The target is a DUF5335 family protein from Blastocatellia.

Target sequence: MTQKIQKADWADFFNRISQDFLDWETSVQVLGHDSGAQMLSEGLPFNGMTYDNKHGHNSMELNVGFGTDNHQTHNIDEPQEVAFEPNGRGPGGTLDIEDRSGNKTLVSFLHPMPMLVEYVKSEILTIG

Starting nanobody, numbered sequentially along its chain: EVQLVESGGGLVQAGGSLRLSCVASGIIVDKYLMAWYRQPPGNERDWVATIWLEIIDYADSVKGRFTVSRDNAKNTLYLQMNSLEPEDTATYYCWDSRNDIWGQGTLVTVSS

Backbone model:
Amino acid sequence: MTQKIQKADWADFFNRISQDFLDWETSVQVLGHDSGAQMLSEGLPFNGMTYDNKHGHNSMELNVGFGTDNHQTHNIDEPQEVAFEPNGRGPGGTLDIEDRSGNKTLVSFLHPMPMLVEYVKSEILTIG
Amino acid sequence: EVQLVESGGGLVQAGGSLRLSCVASGIIVDKYLMAWYRQPPGNERDWVATIWLEIIDYADSVKGRFTVSRDNAKNTLYLQMNSLEPEDTATYYCWDSRNDIWGQGTLVTVSS
Repeated sequence: MTQKIQKADWADFFNRISQDFLDWETSVQVLGHDSGAQMLSEGLPFNGMTYDNKHGHNSMELNVGFGTDNHQTHNIDEPQEVAFEPNGRGPGGTLDIEDRSGNKTLVSFLHPMPMLVEYVKSEILTIG
Repeated sequence: EVQLVESGGGLVQAGGSLRLSCVASGIIVDKYLMAWYRQPPGNERDWVATIWLEIIDYADSVKGRFTVSRDNAKNTLYLQMNSLEPEDTATYYCWDSRNDIWGQGTLVTVSS
């Protein structure tokens, strides 16, 4: 069942997301009302999200990737709504963030990447 | 050091109820995404339910019959299983997503 997150709880919620889904395989997609779906990243480990509402800011930052290789930062300006939709087929889910223009950023947490331990043990992983 | 120990399984007739427990050590059950899985005989392990924060999700096959809860004082996750069917026969596991740790499992057998 989709859960709307109240704005007063966003900072704490994103701290929990960043702790609880750290290193999960993650996809990031934007749904524009005029431009359709655009996949921004796919199959990268989740590094965290932050909500910045200080000093007149209203933005969210999402980080995915393998350290210095294939690292990506995605920014969401003027977020208006945050919801979480459980997967219904497993322990993951999709974070749905709608901005002021009605565009939706979908962050899907697919499954943990337990292979990171084996991935780090191999020198090949640092090339990645 | 994280350990999960499931208990409460047994033999029950169709239509009956059981409550499974998952006692955790090395983590606080309220702090992590946790799940129940089950492995029917001769089959792969299937997701049953997830609890994360105040958000609980269930597989369609158990929705309305199974309920997840927790007792923070005992650091225990529960699976209340009602209206059991023979198809619910499986070994049930709890899972800690953060450490990717599984319990040993507890067997539930539902007879017709």

All structures and outcomes here are computed, so they describe predicted binding and not measurements.

What happens when T50Y puts an aromatic ring into the nanobody's CDR2?

Result: Predicted binding is greatly reduced. T50 rests against P91 in a target loop, but with tyrosine the complex has no reliable modelled arrangement. The ring is probably too large for the space beside that loop.

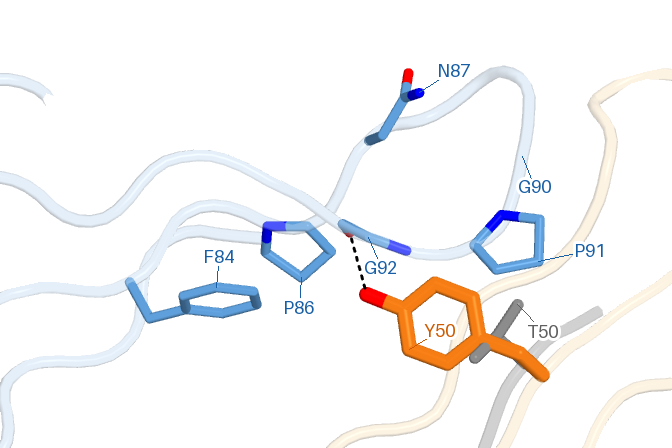
T50Y near target F84, P86, N87 and G90 to G92, with the old side chain gray, the new one orange and the target's residues blue. Here and below, any dashes link polar atoms that lie close in one sampled model; the text follows the consensus of the predictions, so the two can differ.

How does W95G, in CDR3, compare with the starting baseline?

Result: The mutant is inferior by the score. The tryptophan lies against target W24, P91 and P112, whereas glycine makes no lasting contact. Binder L33 also loses W24. Contacts gained by L33 with target D20 and by K31 with target Q19 apparently cannot replace a broad nonpolar surface.

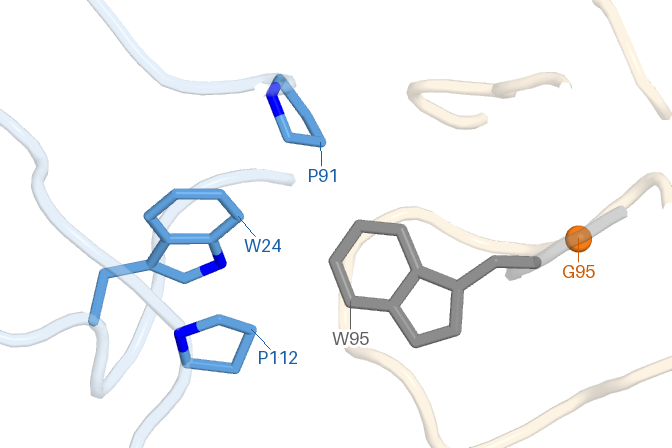
W95G with target W24, P91 and P112.

What does D100E, a slightly longer acid in CDR3, do?

Result: Predicted binding is essentially unchanged, and the baseline stays. Neither acid holds a contact with the target. Binder L33 slips away from target W24, at no evident cost.

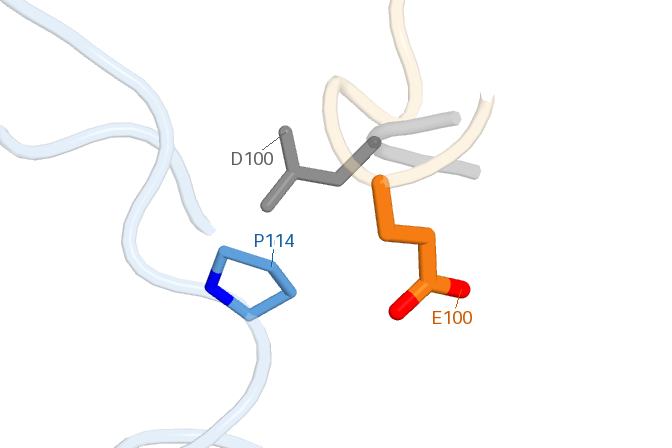
D100E with target P114.

What about two asparagines, E54N in CDR2 and S97N in CDR3?

Result: Predicted binding is improved, and both mutations enter the baseline. Position 54 has no stable contact before or after. S97 only grazes target W24 and P112, but N97 lies against W24 and hydrogen-bonds to it and to the backbone of target D20. Binder R98 gains a salt bridge with D20, while L33 and W95 lose W24. An amide can both donate and accept hydrogen bonds, which makes N97 the likelier contributor, though it is not tested alone.

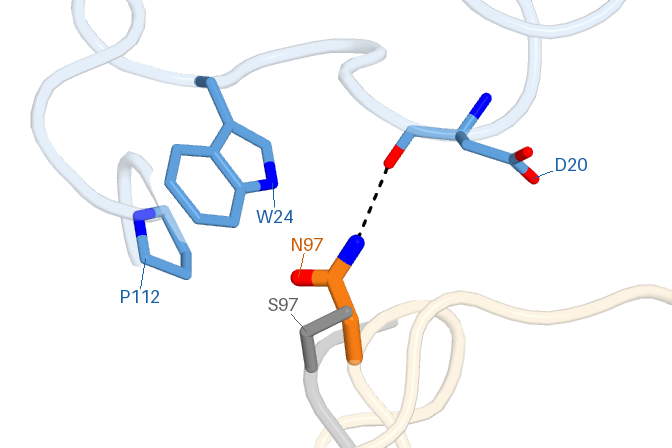
S97N with target D20, W24 and P112.

How does the new baseline respond to K31E in CDR1 together with N97M?

Result: The score puts this mutant far below the baseline. K31 makes a backbone hydrogen bond to target R16, while E31 merely brushes R16 and D20. Methionine reaches target D20, W24 and P91 but gives up the hydrogen bonds of N97, and binder W95 loses target P91 and P112. The lost bonds or the added acid near D20 could each be responsible.

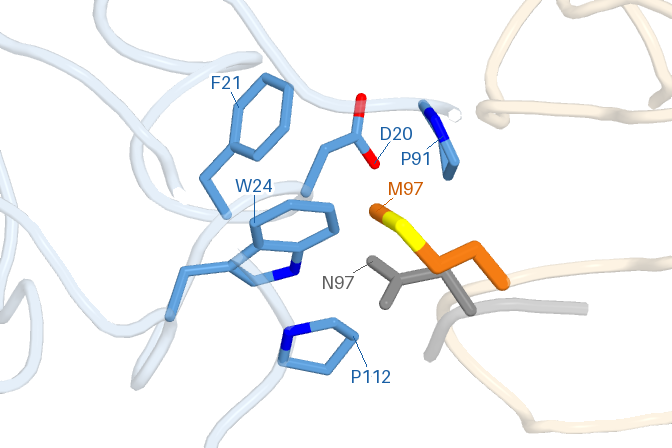
N97M with target D20, F21, W24, P91 and P112.

What follows from changing three adjacent CDR1 residues, D30S, K31Q and Y32H?

Result: This mutant is superior by the score and becomes the baseline. Position 31 keeps its backbone hydrogen bond to target R16, position 30 still skims R16, and position 32 still skims R16 and target D20. These unchanged contacts do not explain the gain.

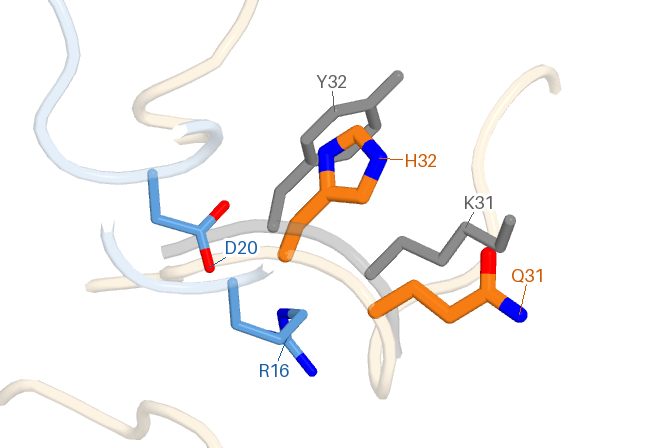
K31Q and Y32H with target R16 and D20.

What is the effect of two new rings, L53F in CDR2 and N97H in CDR3?

Result: Predicted binding is sharply reduced. F53 keeps the leucine's contacts with target F13 and R16 and extends to D9 and D12. H97 preserves the asparagine's hydrogen bonds and reaches target P112, which binder W95 loses. Histidine may be displacing W95, or phenylalanine may sit poorly beside the acids. A wider footprint need not mean a better fit.

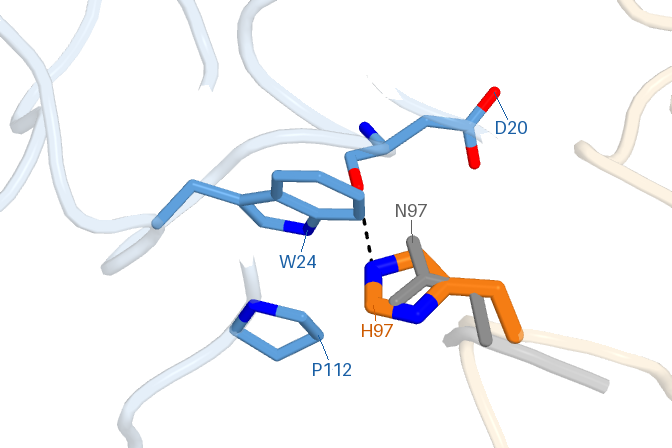
N97H with target D20, W24 and P112.

How does L33I in CDR1 fare when paired with R98Y in CDR3?

Result: The mutant is far inferior by the score, and no dependable pose emerges. In the baseline, L33 touches target F21, and R98 pairs with target D20 while lying near the like-charged R16. Isoleucine branches closer to the backbone and tyrosine cannot form a salt bridge, so either change might upset the fit.

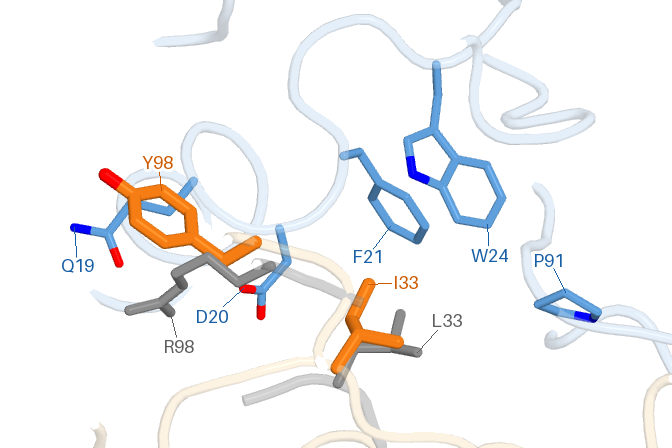
L33I and R98Y with target Q19, D20, F21, W24 and P91.

What does T50I, which trades a hydroxyl for a larger nonpolar group, bring to CDR2?

Result: Predicted binding is heavily reduced. Isoleucine meets target P91 just as threonine does, so the contacts leave the loss unexplained. Together with T50Y, it suggests that this site has little room to spare.

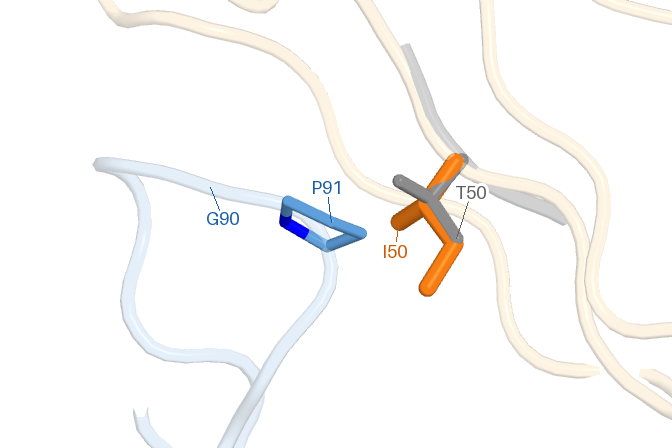
T50I with target G90 and P91.

What if the reversions H32Y and N97S are combined with R98K?

Result: Predicted binding is reduced. Position 32 remains at the fringe of target R16 and D20. Serine loses the hydrogen bonds to target D20 and W24, and lysine, though still positive, loses the D20 salt bridge and only brushes target Q19. Binder L33 regains W24, but the missing polar contacts probably matter more.

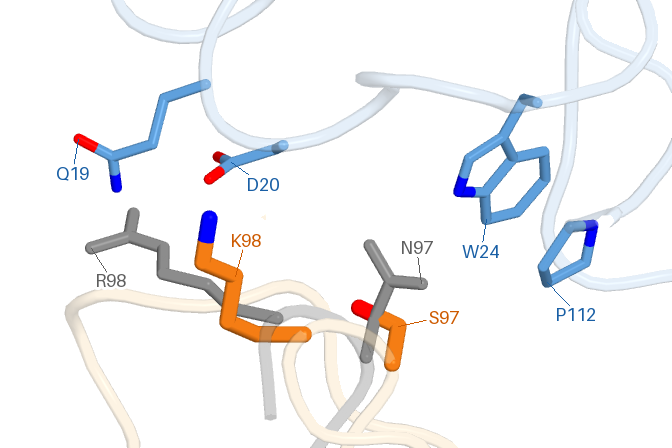
N97S and R98K with target Q19, D20, W24 and P112.

How does I55F, an aromatic in place of a branched CDR2 residue, compare?

Result: The score is about level, so I55 stays. Phenylalanine keeps the contacts with target Q3 and P86 and adds I5 and F84, while binder N54 gains a hydrogen bond to Q3. The site seems to have room for a ring without rewarding it.

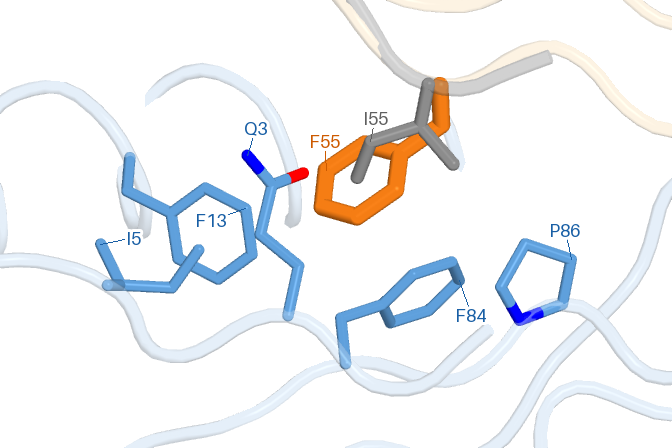
I55F with target Q3, I5, F13, F84 and P86.

What comes of the CDR2 pair W52F and I55L?

Result: This pair is inferior by the score. W52 lies among target F13, I17, D20, F21 and F84 and hydrogen-bonds to D20. Phenylalanine, smaller and without the indole NH, picks up target R16 but loses F13, F84 and that bond. L55 keeps target Q3 and trades P86 for F84. The smaller ring is the likelier cause, although the two mutations are not separated.

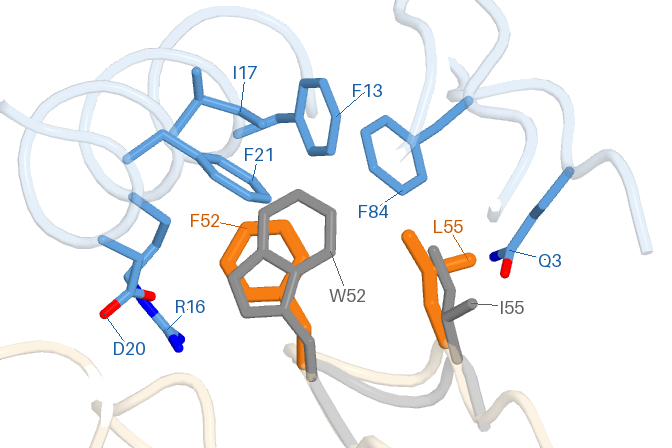
W52F and I55L with target Q3, F13, R16, I17, D20, F21 and F84.

What happens with I55V in CDR2 and N97D in CDR3?

Result: Predicted binding is reduced relative to the baseline. Valine retains target Q3 and P86. Aspartate keeps the hydrogen bond to target W24 but, lacking the amide NH2, loses the one to the D20 backbone. It also brings a negative charge close to D20, so repulsion plausibly adds to the loss.

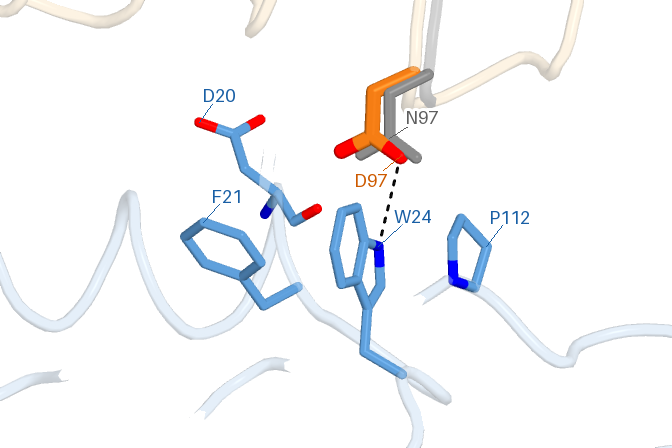
N97D with target D20, F21, W24 and P112.

What does R98N do on its own in CDR3?

Result: Predicted binding is improved, and N98 joins the baseline. A hydrogen bond to target D20 replaces the salt bridge, and the positive charge near target R16 disappears. In CDR1, S30 now makes a backbone hydrogen bond to R16, and Q31 makes one to target Q19. A neutral amide probably suits a helix that presents opposite charges side by side.

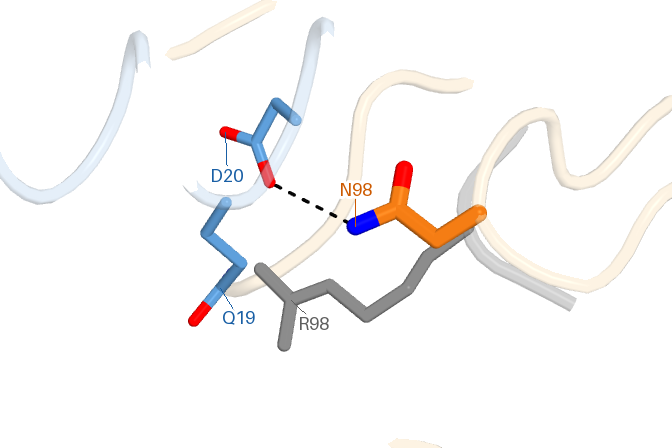
R98N with target Q19 and D20.

How do S30F, I55L and N98R, one in each CDR, act together?

Result: By the score, the mutant is much inferior. F30 loses the backbone hydrogen bond to target R16, and binder Q31 switches its own from target Q19 to R16. L55 keeps target Q3 and adds F84. R98 only grazes Q19, leaving the bond to target D20 unmade. Undoing R98N probably accounts for part of the drop.

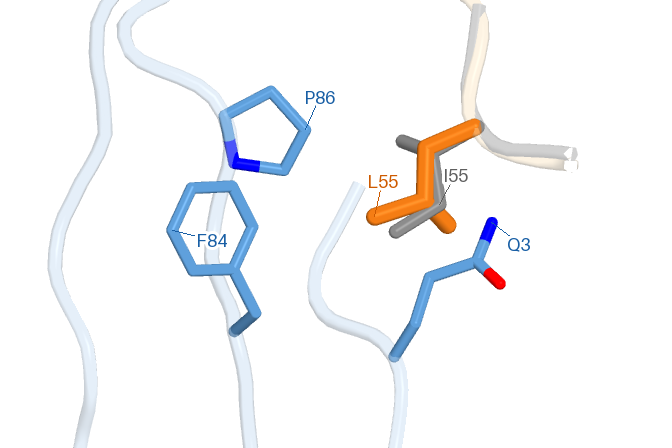
I55L with target Q3, F84 and P86.

What about H32N in CDR1 with N98D in CDR3?

Result: The pair reduces predicted binding. N32 stays peripheral, lightly touching target R16, Q19 and D20. D98 still meets D20, but the hydrogen bond gives way to a close approach of two negative charges. As with N97D, repulsion is a reasonable explanation.

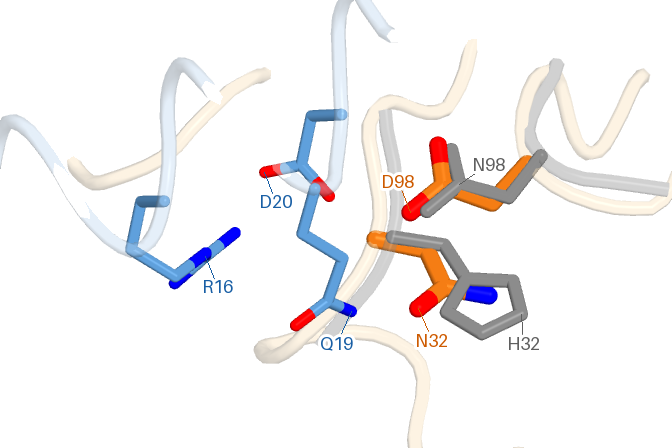
N98D and H32N with target R16, Q19 and D20.

How does CDR1 respond to S30L and L33I?

Result: Predicted binding is greatly reduced, and the complex cannot be placed with confidence. In the baseline, S30 bonds to target R16 through backbone and L33 meets target F21. Both mutants containing L33I lack a reliable pose, which casts suspicion on it, but each carries a second mutation.

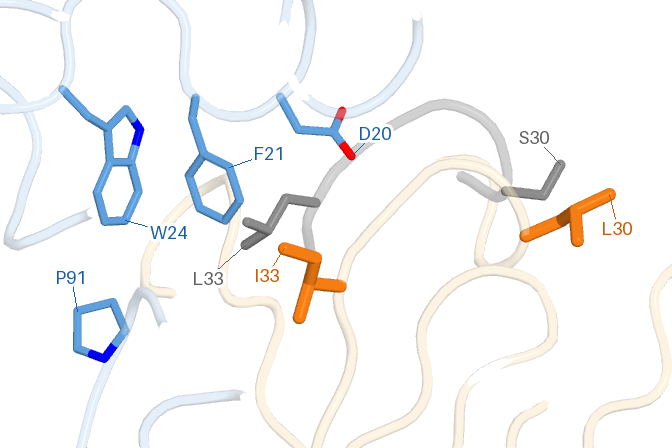
L33I and S30L with target D20, F21, W24 and P91.

What is the effect of Y58T in CDR2 with N97H and N98K in CDR3?

Result: The score ranks this mutant far below the baseline. Position 58 only skims target G88 either way. H97 keeps the hydrogen bonds to target D20 and W24, but binder W95 again loses target P112, hinting that the ring crowds it. K98 makes no lasting contact, and binder Q31 loses its bond to target Q19. Gains elsewhere, including a hydrogen bond from binder D57 to the target N87 backbone, do not appear to compensate.

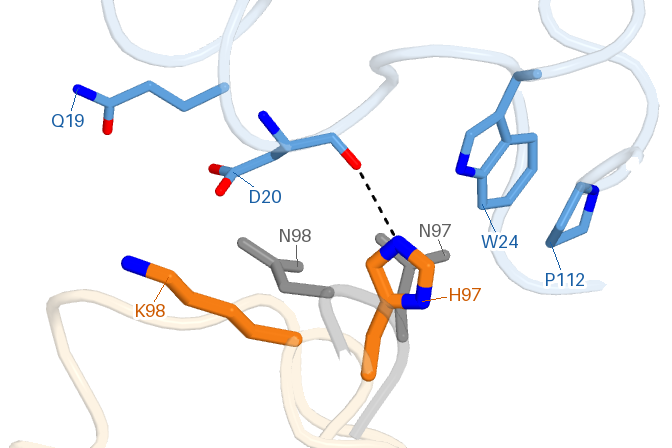
N97H and N98K with target Q19, D20, W24 and P112.

What does L33V, a shorter nonpolar side chain in CDR1, do alone?

Result: Predicted binding is severely reduced. Valine still touches target F21 and adds D20, while binder Q31 loses its bond to target Q19. These shifts explain little of so large a drop. Valine and isoleucine both branch beside the backbone, so this position may need leucine's particular shape.

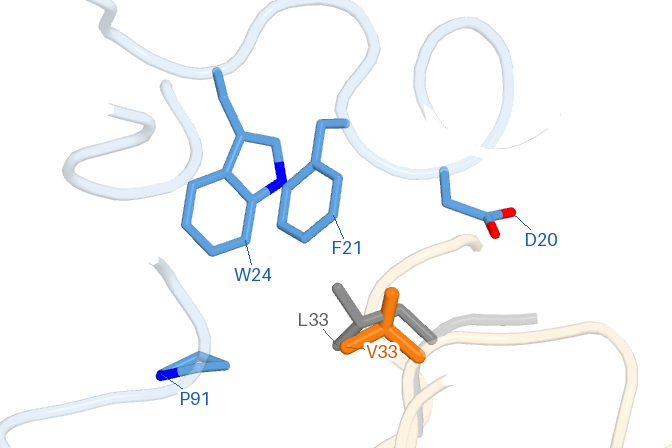
L33V with target D20, F21, W24 and P91.

The best design overall carries D30S, K31Q, Y32H, E54N, S97N and R98N. It is far superior to the start by the score, and its interface is predicted with confidence.

Final sequence: EVQLVESGGGLVQAGGSLRLSCVASGIIVSQHLMAWYRQPPGNERDWVATIWLNIIDYADSVKGRFTVSRDNAKNTLYLQMNSLEPEDTATYYCWDNNNDIWGQGTLVTVSS

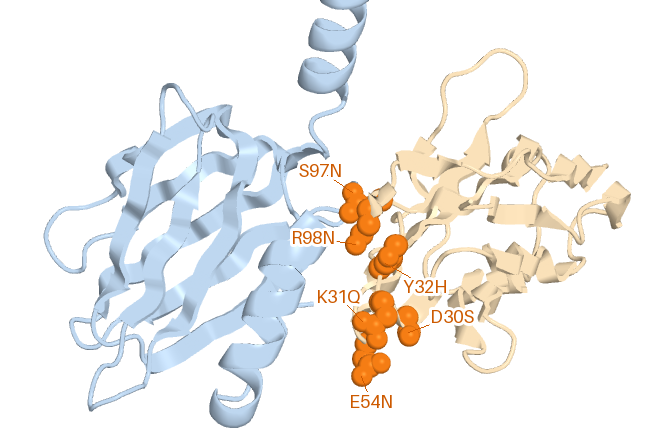
The final complex, with the target pale blue, the binder pale orange and the side chains that differ from the start as orange spheres.

Against this target, the predictions favor a closely fitted nonpolar core. Binder W52 covers target F13, I17, F21 and F84 and hydrogen-bonds to D20, with L53 beside F13 and R16, L33 against F21, and W95 on P91 and P112. Framework W47, a small T50 and D57 hold the target loop between P86 and P91.

Around that core, they favor compact, neutral polar residues. Asparagines at 97 and 98 hydrogen-bond to target D20, with N97 also engaging W24, while S30 and Q31 make backbone bonds to target R16 and Q19. Position 55 tolerates phenylalanine and position 100 glutamate, without predicted benefit.

Single mutations argue against enlarging T50, shortening L33 to valine, removing the W95 side chain or keeping arginine at 98. Combined mutations argue, less certainly, against acids near target D20, isoleucine at 33, a smaller ring at 52 and bulkier residues at 30 or 97.